User: How does this 93-residue minibinder sit on its target, a bacterial four helix bundle protein?

Target sequence: MEIVRIVYHLTKNWPREEMYGLTAQIRRAAVSIPANLAEGVGRGGPGEIGRFAQIALGSLYELDTLLYLGVELKYVPQTEVMPVRDRLTTLAKRISSFIRYQEDRK

Starting binder sequence: GPSPDRRELYRVFRAFRRLRSARAIIRFLARELRRTRSPLARLFLYHQVRLRGKDPEFRREFVAELRRTGAPPEEVREIMREVEEVIRRARRR

Structure prediction before any mutation:
Amino acid sequence: MEIVRIVYHLTKNWPREEMYGLTAQIRRAAVSIPANLAEGVGRGGPGEIGRFAQIALGSLYELDTLLYLGVELKYVPQTEVMPVRDRLTTLAKRISSFIRYQEDRK
Amino acid sequence: GPSPDRRELYRVFRAFRRLRSARAIIRFLARELRRTRSPLARLFLYHQVRLRGKDPEFRREFVAELRRTGAPPEEVREIMREVEEVIRRARRR
């Protein structure tokens, strides 16, 4: 299941006061990961691909942190968040390896 | 409107999003952790340090930046202890 779909589902019933706060920010972070990876591929070249991969990794860290805050605020149970965070850990390793690969090609 | 804690979190978050380099991120995280008293903002910052600090070079540079801002060794230890505790709390919930 796509990370974006999962994040929208997990945040669906967060308090309405978060609609323009944490909910908006977490969903934006989720969307930014694939958007920046796709942008890097579209521009081509190791420099651009690596740069956008680094931006995607930053968005991934932001998403993970916002999920952590959602659990701390009791908006979502940890049991529902853990599978997503496990997927984020795997994705972060893949993005990091890809960035190193692009740096080696410079 | 949003509580002062939430307003500070959003201020920190907005500033953080504009940073474009590892060095800028390190300086921001170190400076804000010493400045802000907002519990939510501090949790956000601790968690960012934890995730990025899996890279030993990042962790080393972050500690160096804390010291450069004048943080005494006790404060550095406290910050790093809180960084480690963030993951354990999330897993227990």
């Amino acid at each position: 299941m796509e990370i974006v779909r999962i994040v929208y589902h997990l945040t669906k019933n967060w308090p309405r006061e978060e609609m323009y706060g944490l909910t908006a920010q977490i969903r934006r972070a989720a969307v930014s990961i694939p958007a920046n990876l796709a942008e890097g591929v579209g521009r081509g070249g190791p420099g651009e691909i690596g740069r956008f991969a680094q931006i995607a990794l930053g968005s991934l860290y932001e998403l993970d942190t916002l999920l952590y805050l959602g659990v701390e605020l009791k908006y979502v149970p940890q049991t529902e968040v853990m599978p997503v965070r496990d997927r984020l850990t795997t994705l972060a390793k893949r993005i990091s390896s890809f960035i190193r690969y692009q740096e080696d090609r410079k | 409107g949003p509580s002062p804690d939430r307003r500070e979190l959003y201020r920190v978050f907005r500033a953080f999003r504009r940073l474009r380099s590892a060095r800028a991120i390190i300086r921001f995280l170190a400076r804000e952790l010493r400045r802000t008293r907002s519990p939510l903002a501090r949790l956000f910052l601790y968690h960012q340090v934890r995730l990025r600090g899996k890279d030993p070079e990042f962790r080393r540079e972050f500690v160096a930046e804390l010291r450069r801002t004048g943080a005494p060794p006790e404060e550095v230890r406290e910050i790093m202890r809180e960084v480690e505790e963030v993951i354990r709390r999330a897993r227990r919930r």

Advisor: The structures and outcomes here are all computed rather than measured. The binder's first helix lays R6, L9, Y10, F13 and R17 across a target surface that includes E18, L22, Q25, L66 and L69. Its third helix runs L40, L43, F44, H47, Q48, L51 and R52 along the target's stretch from Y61 to L73. Near the binder's C-terminus, V86 and A90 meet target Y68, and R93 reaches target Q78.

User: The first trial is Q48H in the binder. What is the binding outcome?

Advisor: Predicted binding is impaired. Q48, on the third helix, rests against target Y61 and hydrogen bonds to that residue's backbone and to target T65. With histidine, no reliable bound arrangement emerges. Its shorter, stiffer side chain probably cannot place polar atoms where glutamine's amide does. The starting sequence remains the working design.

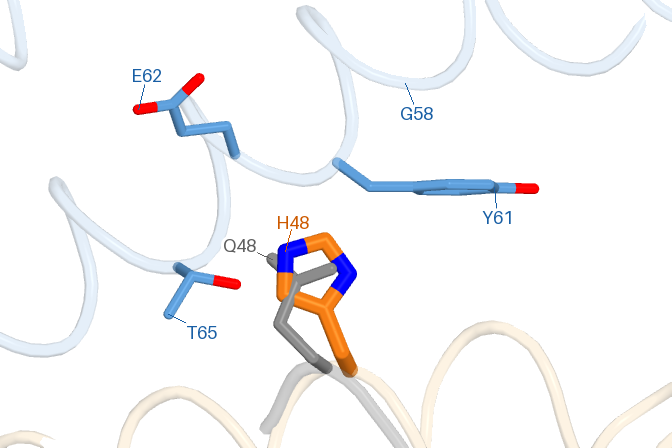
Q48H beside target Y61, E62 and T65, with the old side chain in gray, the new one in orange and target residues in blue. Each close-up shows one of several predicted models, with close polar atoms joined by dashes; the discussion ignores those that don't recur across predictions.

User: How would L51Y change engagement with the target?

Advisor: It greatly weakens predicted engagement and is not kept. L51 lies a helical turn beyond Q48, against target Y61 and D64. Tyrosine leaves the binder's placement uncertain, perhaps because its long, rigid ring overfills a space that suits leucine.

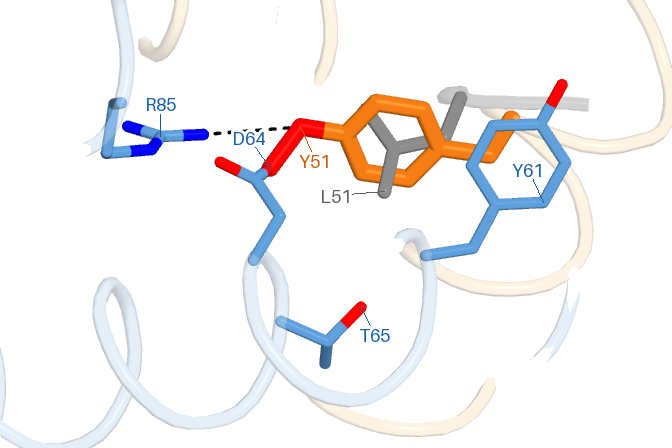
L51Y with target Y61, D64, T65 and R85.

User: Consider Y10F. Does it raise, lower or preserve binding?

Advisor: It roughly preserves predicted binding, so the working design stands. Removing the hydroxyl from this first-helix residue costs a hydrogen bond to target E18, but the ring still covers target G21 and L22. Binder R93 also loses its proximity to the like-charged target K74. The ring seems to matter more than the hydroxyl.

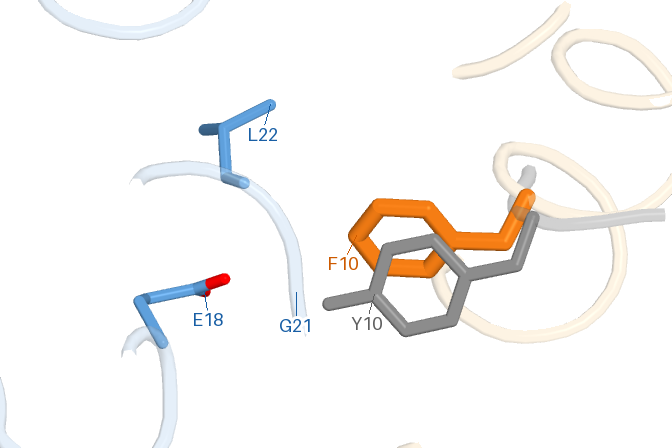
Y10F with target E18, G21 and L22.

User: What outcome does F13L give?

Advisor: Predicted binding improves greatly, and this becomes the working design. Leucine touches the same target residues as phenylalanine, Q25 and L66. Around it, binder F44 now reaches target L66, and binder Y10 trades its packing against target L22 for a hydrogen bond to that residue's backbone. A smaller hydrophobic side chain may let both binder helices settle more comfortably.

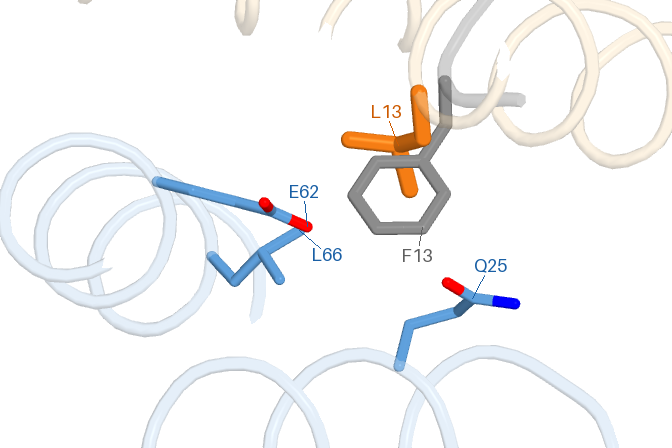
F13L with target Q25, E62 and L66.

User: What does L9N do to engagement?

Advisor: It sharply weakens modelled engagement and is dropped. L9, on the first helix, makes a hydrophobic contact with target L69, while the asparagine variant has no dependable docked position. An amide is probably costly to bury against leucine, which offers its polar atoms no side-chain partner.

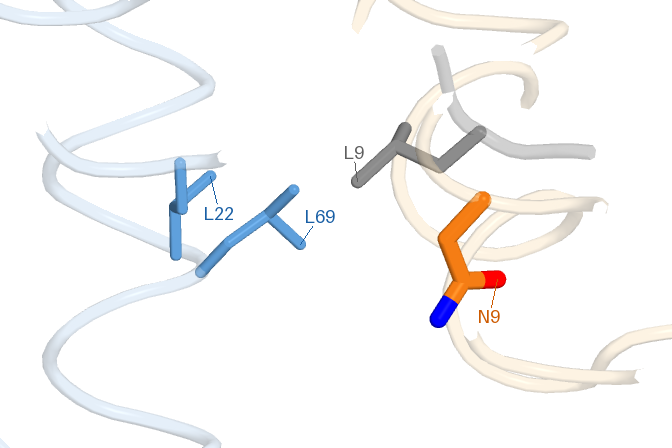
L9N with target L22 and L69.

User: Does L51F raise, lower or preserve binding?

Advisor: It lowers predicted binding greatly, so L51 stays. Phenylalanine still meets target Y61 and D64, and binder Y10 regains its packing on target L22. However, binder F44 loses target L66 and binder A90 loses target Y68. Together with L51Y, this suggests that an aromatic ring here disturbs the wider fit, with or without a hydroxyl.

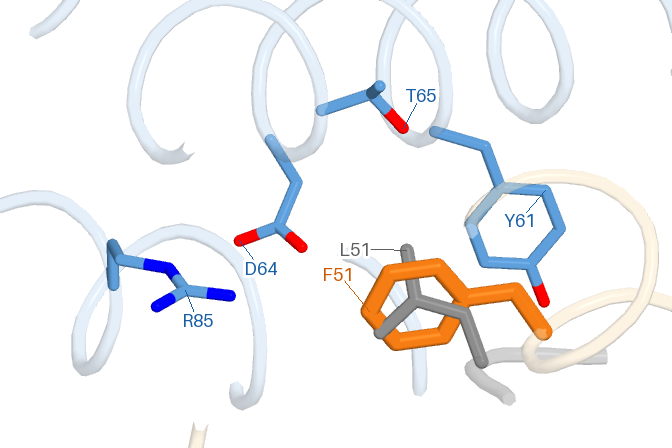
L51F with target Y61, D64, T65 and R85.

User: How does binding fare with K54F?

Advisor: It is predicted to be impaired, and the substitution is set aside. Neither lysine nor phenylalanine at this third-helix position holds a consistent contact with the target. Elsewhere, binder R93 gains contact with target E72, while binder Y10 loses its hydrogen bond to the target's L22 backbone. These distant shifts do not clearly explain the decline.

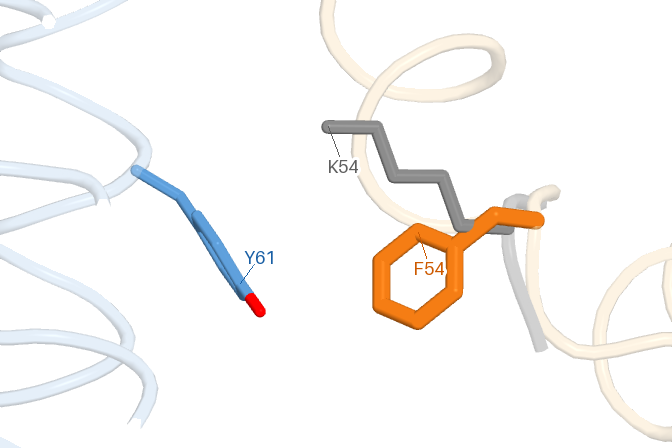
K54F with target Y61.

User: How would R93T affect engagement?

Advisor: It leaves predicted engagement about the same and is not adopted. In the working design, this terminal arginine lies against target V71 and near the positively charged target K74. Threonine only grazes target Q78, and binder F44 loses contact with target L69. Relief from charge repulsion may offset the lost packing, or the tail may simply contribute little.

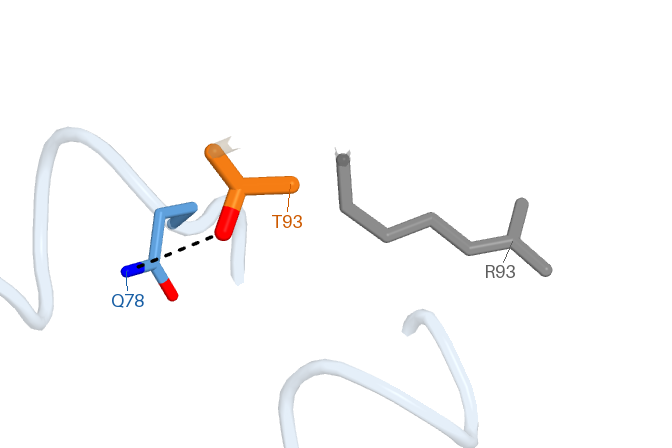
R93T near target Q78, with the old binder superimposed on the new pose.

User: Consider R52M. Which way does binding go?

Advisor: Predicted binding falls steeply, so R52 stays. This third-helix arginine leans on the ring of target Y61, and with methionine the complex cannot be placed with confidence. Methionine is also long and flexible, so the missing piece may be arginine's flat, charged tip, which generally pairs well with aromatic rings.

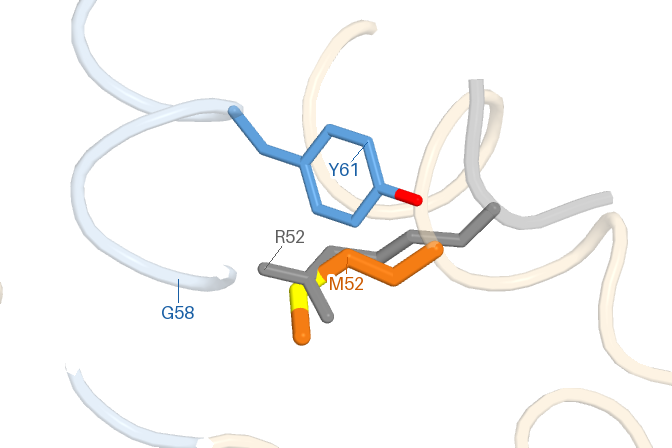
R52M with target G58 and Y61.

User: And what is the outcome of R52I?

Advisor: Predicted binding is severely impaired, and the working design is unchanged. In place of arginine's contact with target Y61, isoleucine yields no trustworthy arrangement to inspect. It is short, branched and uncharged. Both replacements suggest that hydrophobicity alone is insufficient at this position.

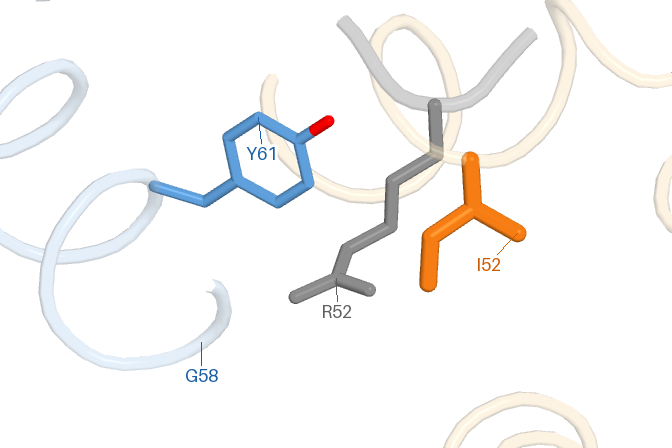
R52I with target G58 and Y61.

User: How would L9Y change engagement?

Advisor: It greatly weakens predicted engagement, so L9 is retained. Leucine fits against target L69, whereas tyrosine leaves the docking unresolved. Since both a small amide and a large phenol fare poorly, the site appears to favor a nonpolar side chain of moderate size.

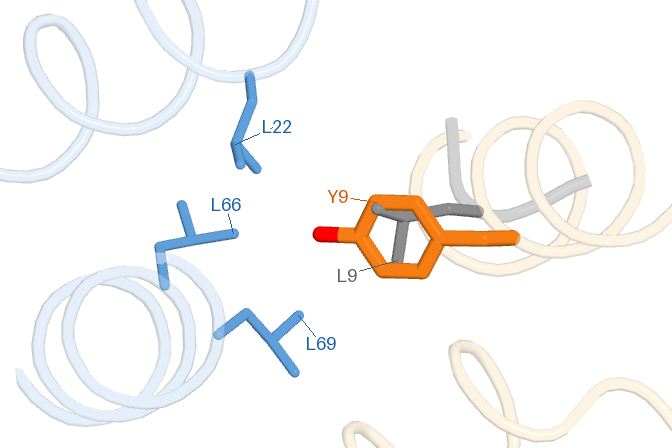
L9Y with target L22, L66 and L69.

User: Does R6D raise, lower or preserve binding?

Advisor: It lowers computed binding by a wide margin and is discarded. R6, early in the first helix, forms a salt bridge with target E18 and a hydrogen bond with target Y75. Aspartate makes neither and only brushes E18. It is probably too short to span the site, and its negative charge is ill suited to a neighboring glutamate.

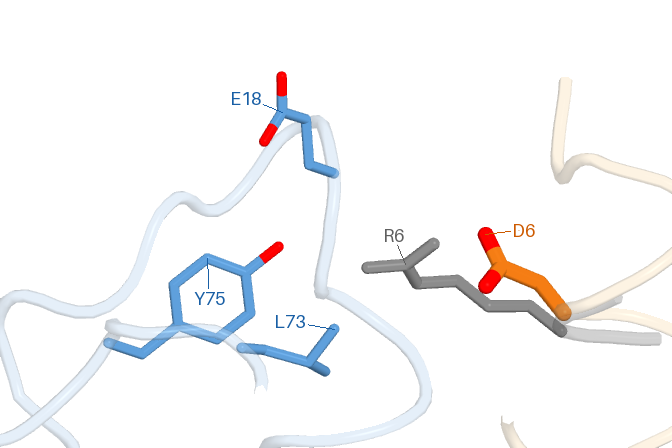
R6D with target E18, L73 and Y75.

User: What is the binding outcome of L13M?

Advisor: Predicted binding improves, and methionine is carried into the working design. It keeps leucine's contacts with target Q25 and L66 and adds target E62. Binder R17 stops packing against E62, although it has a salt bridge to it in this design, and binder F44 loses target L66. Methionine's slender, flexible chain plausibly extends across the site without the bulk of a ring.

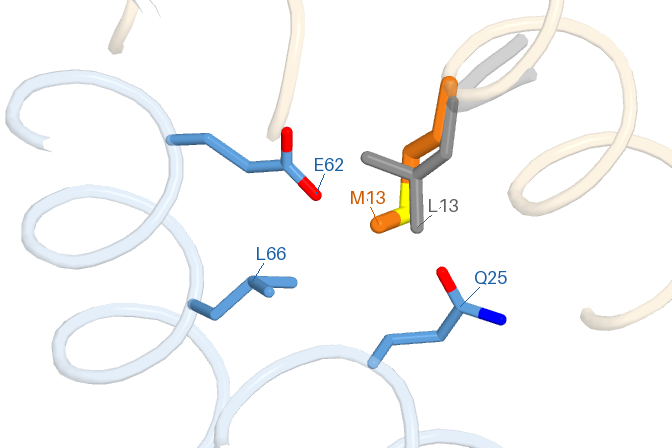
L13M with target Q25, E62 and L66.

User: How does engagement respond to M13W?

Advisor: Modelled engagement weakens greatly, so M13 stays. Tryptophan still touches target Q25 and E62, and even hydrogen bonds to E62, but it loses target L66. Binder R17's salt bridge to E62 disappears, as does binder Y10's bond to the target's L22 backbone. The bulky ring system seems to gain its hydrogen bond at the expense of the surrounding fit.

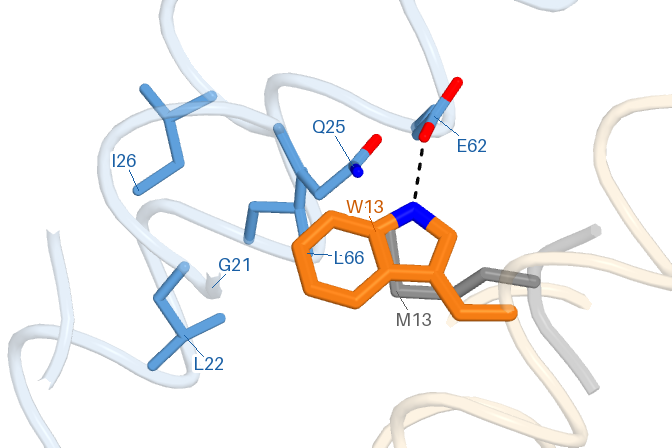
M13W with target Q25, E62 and L66 among its neighbors.

User: Consider Q48W. Does binding rise, fall or hold?

Advisor: It is predicted to fall sharply, and Q48 is kept. Glutamine hydrogen bonds to target T65 and the backbone of target Y61, while tryptophan gives no convincing bound model. As with histidine, a rigid ring probably cannot reproduce the amide's geometry, and tryptophan's size may add crowding.

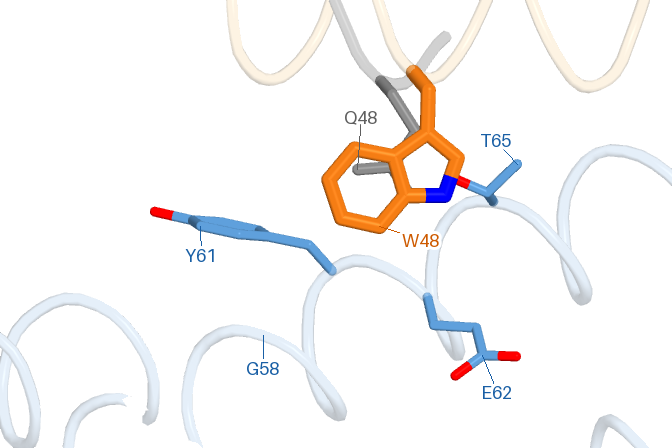
Q48W with target G58, Y61, E62 and T65.

User: What outcome follows from R6H?

Advisor: Predicted binding is impaired, so arginine remains. Histidine hydrogen bonds to target E18 and touches target L22, but the salt bridge and the bond to target Y75 are gone. Binder R93 also loses its packing against target Q78. The setback is smaller than with aspartate, which fits the idea that a mostly neutral hydrogen-bonding group partly replaces a long, positive one.

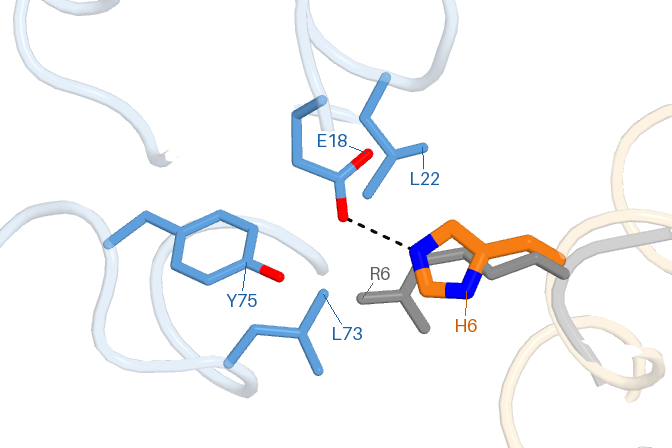
R6H with target E18, L22, L73 and Y75.

User: How would Y10F change engagement now that the binder carries M13?

Advisor: It leaves predicted engagement essentially unchanged, and Y10 stays. Phenylalanine gives up hydrogen bonds to target E18 and the target's L22 backbone, but keeps contact with target G21 and L22 and adds Q25. As before, ring packing appears to supply most of this position's value.

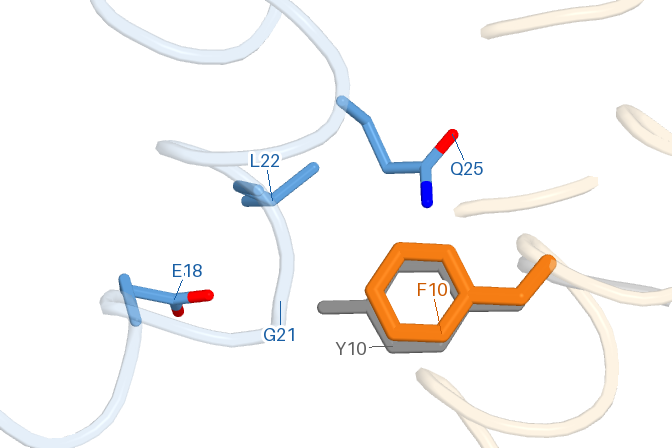
Y10F with target E18, G21, L22 and Q25.

User: Does R17F raise, lower or preserve binding?

Advisor: It lowers predicted binding greatly and is not kept. R17, on the first helix, hydrogen bonds to target Q25 and forms a salt bridge with target E62, despite lying near the positive target R28. Phenylalanine merely rests against E62.

Elsewhere, binder M13 swaps target E62 for L22, and binder H47 gains a hydrogen bond to target D64. Binder Y10 loses its bond to the target's L22 backbone, and binder R93 its packing on target Q78. Arginine's polar interactions likely outweigh any benefit from removing the repulsion.

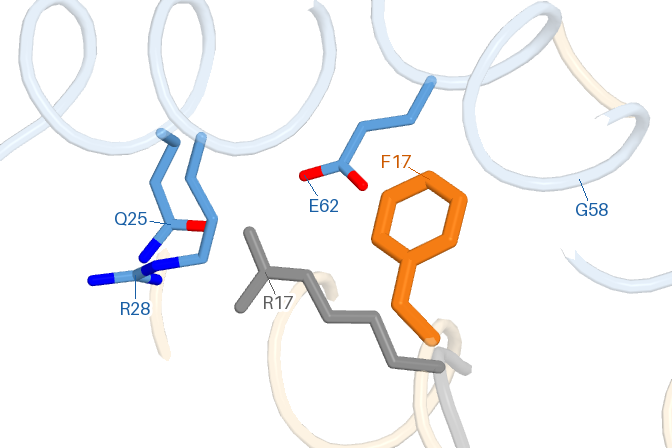
R17F with target Q25, R28, G58 and E62.

User: Which design comes out best overall?

Advisor: It is the working design with M13, reached through F13L and then L13M. Its only difference from the start is F13M, yet its predicted binding is far better and its interface is modelled with confidence.

Final binder sequence: GPSPDRRELYRVMRAFRRLRSARAIIRFLARELRRTRSPLARLFLYHQVRLRGKDPEFRREFVAELRRTGAPPEEVREIMREVEEVIRRARRR

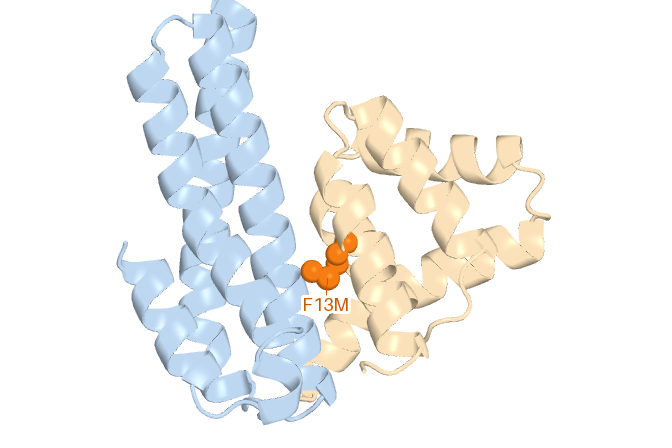
The whole final complex, with the target in pale blue, the binder in pale orange and the side chain that differs from the start as orange spheres.

User: What does this target want from a binder?

Advisor: The predictions favor moderately sized hydrophobic side chains held among well-placed polar ones. On the binder's first helix, position 13 does best with methionine, followed by leucine, against target Q25 and L66. Position 9 favors leucine against target L69, and position 10 accepts either tyrosine or phenylalanine over target G21 and L22. Arginines at 6 and 17 flank these, pairing with target E18 and E62 respectively.

On the third helix, the predictions favor Q48 for hydrogen bonds to target T65 and the Y61 backbone, with L51 and R52 against target Y61. Binder L40, L43, F44 and H47 extend the interface, as do V86 and A90, but their preferences are untested. Terminal position 93 tolerates threonine.

The substitutions to avoid, by these predictions, are aromatic rings at binder positions 13, 48 and 51, polar or bulky replacements for L9, and loss of the arginine at 6, 17 or 52. Even K54, which makes no lasting target contact, is better left as lysine than changed to phenylalanine.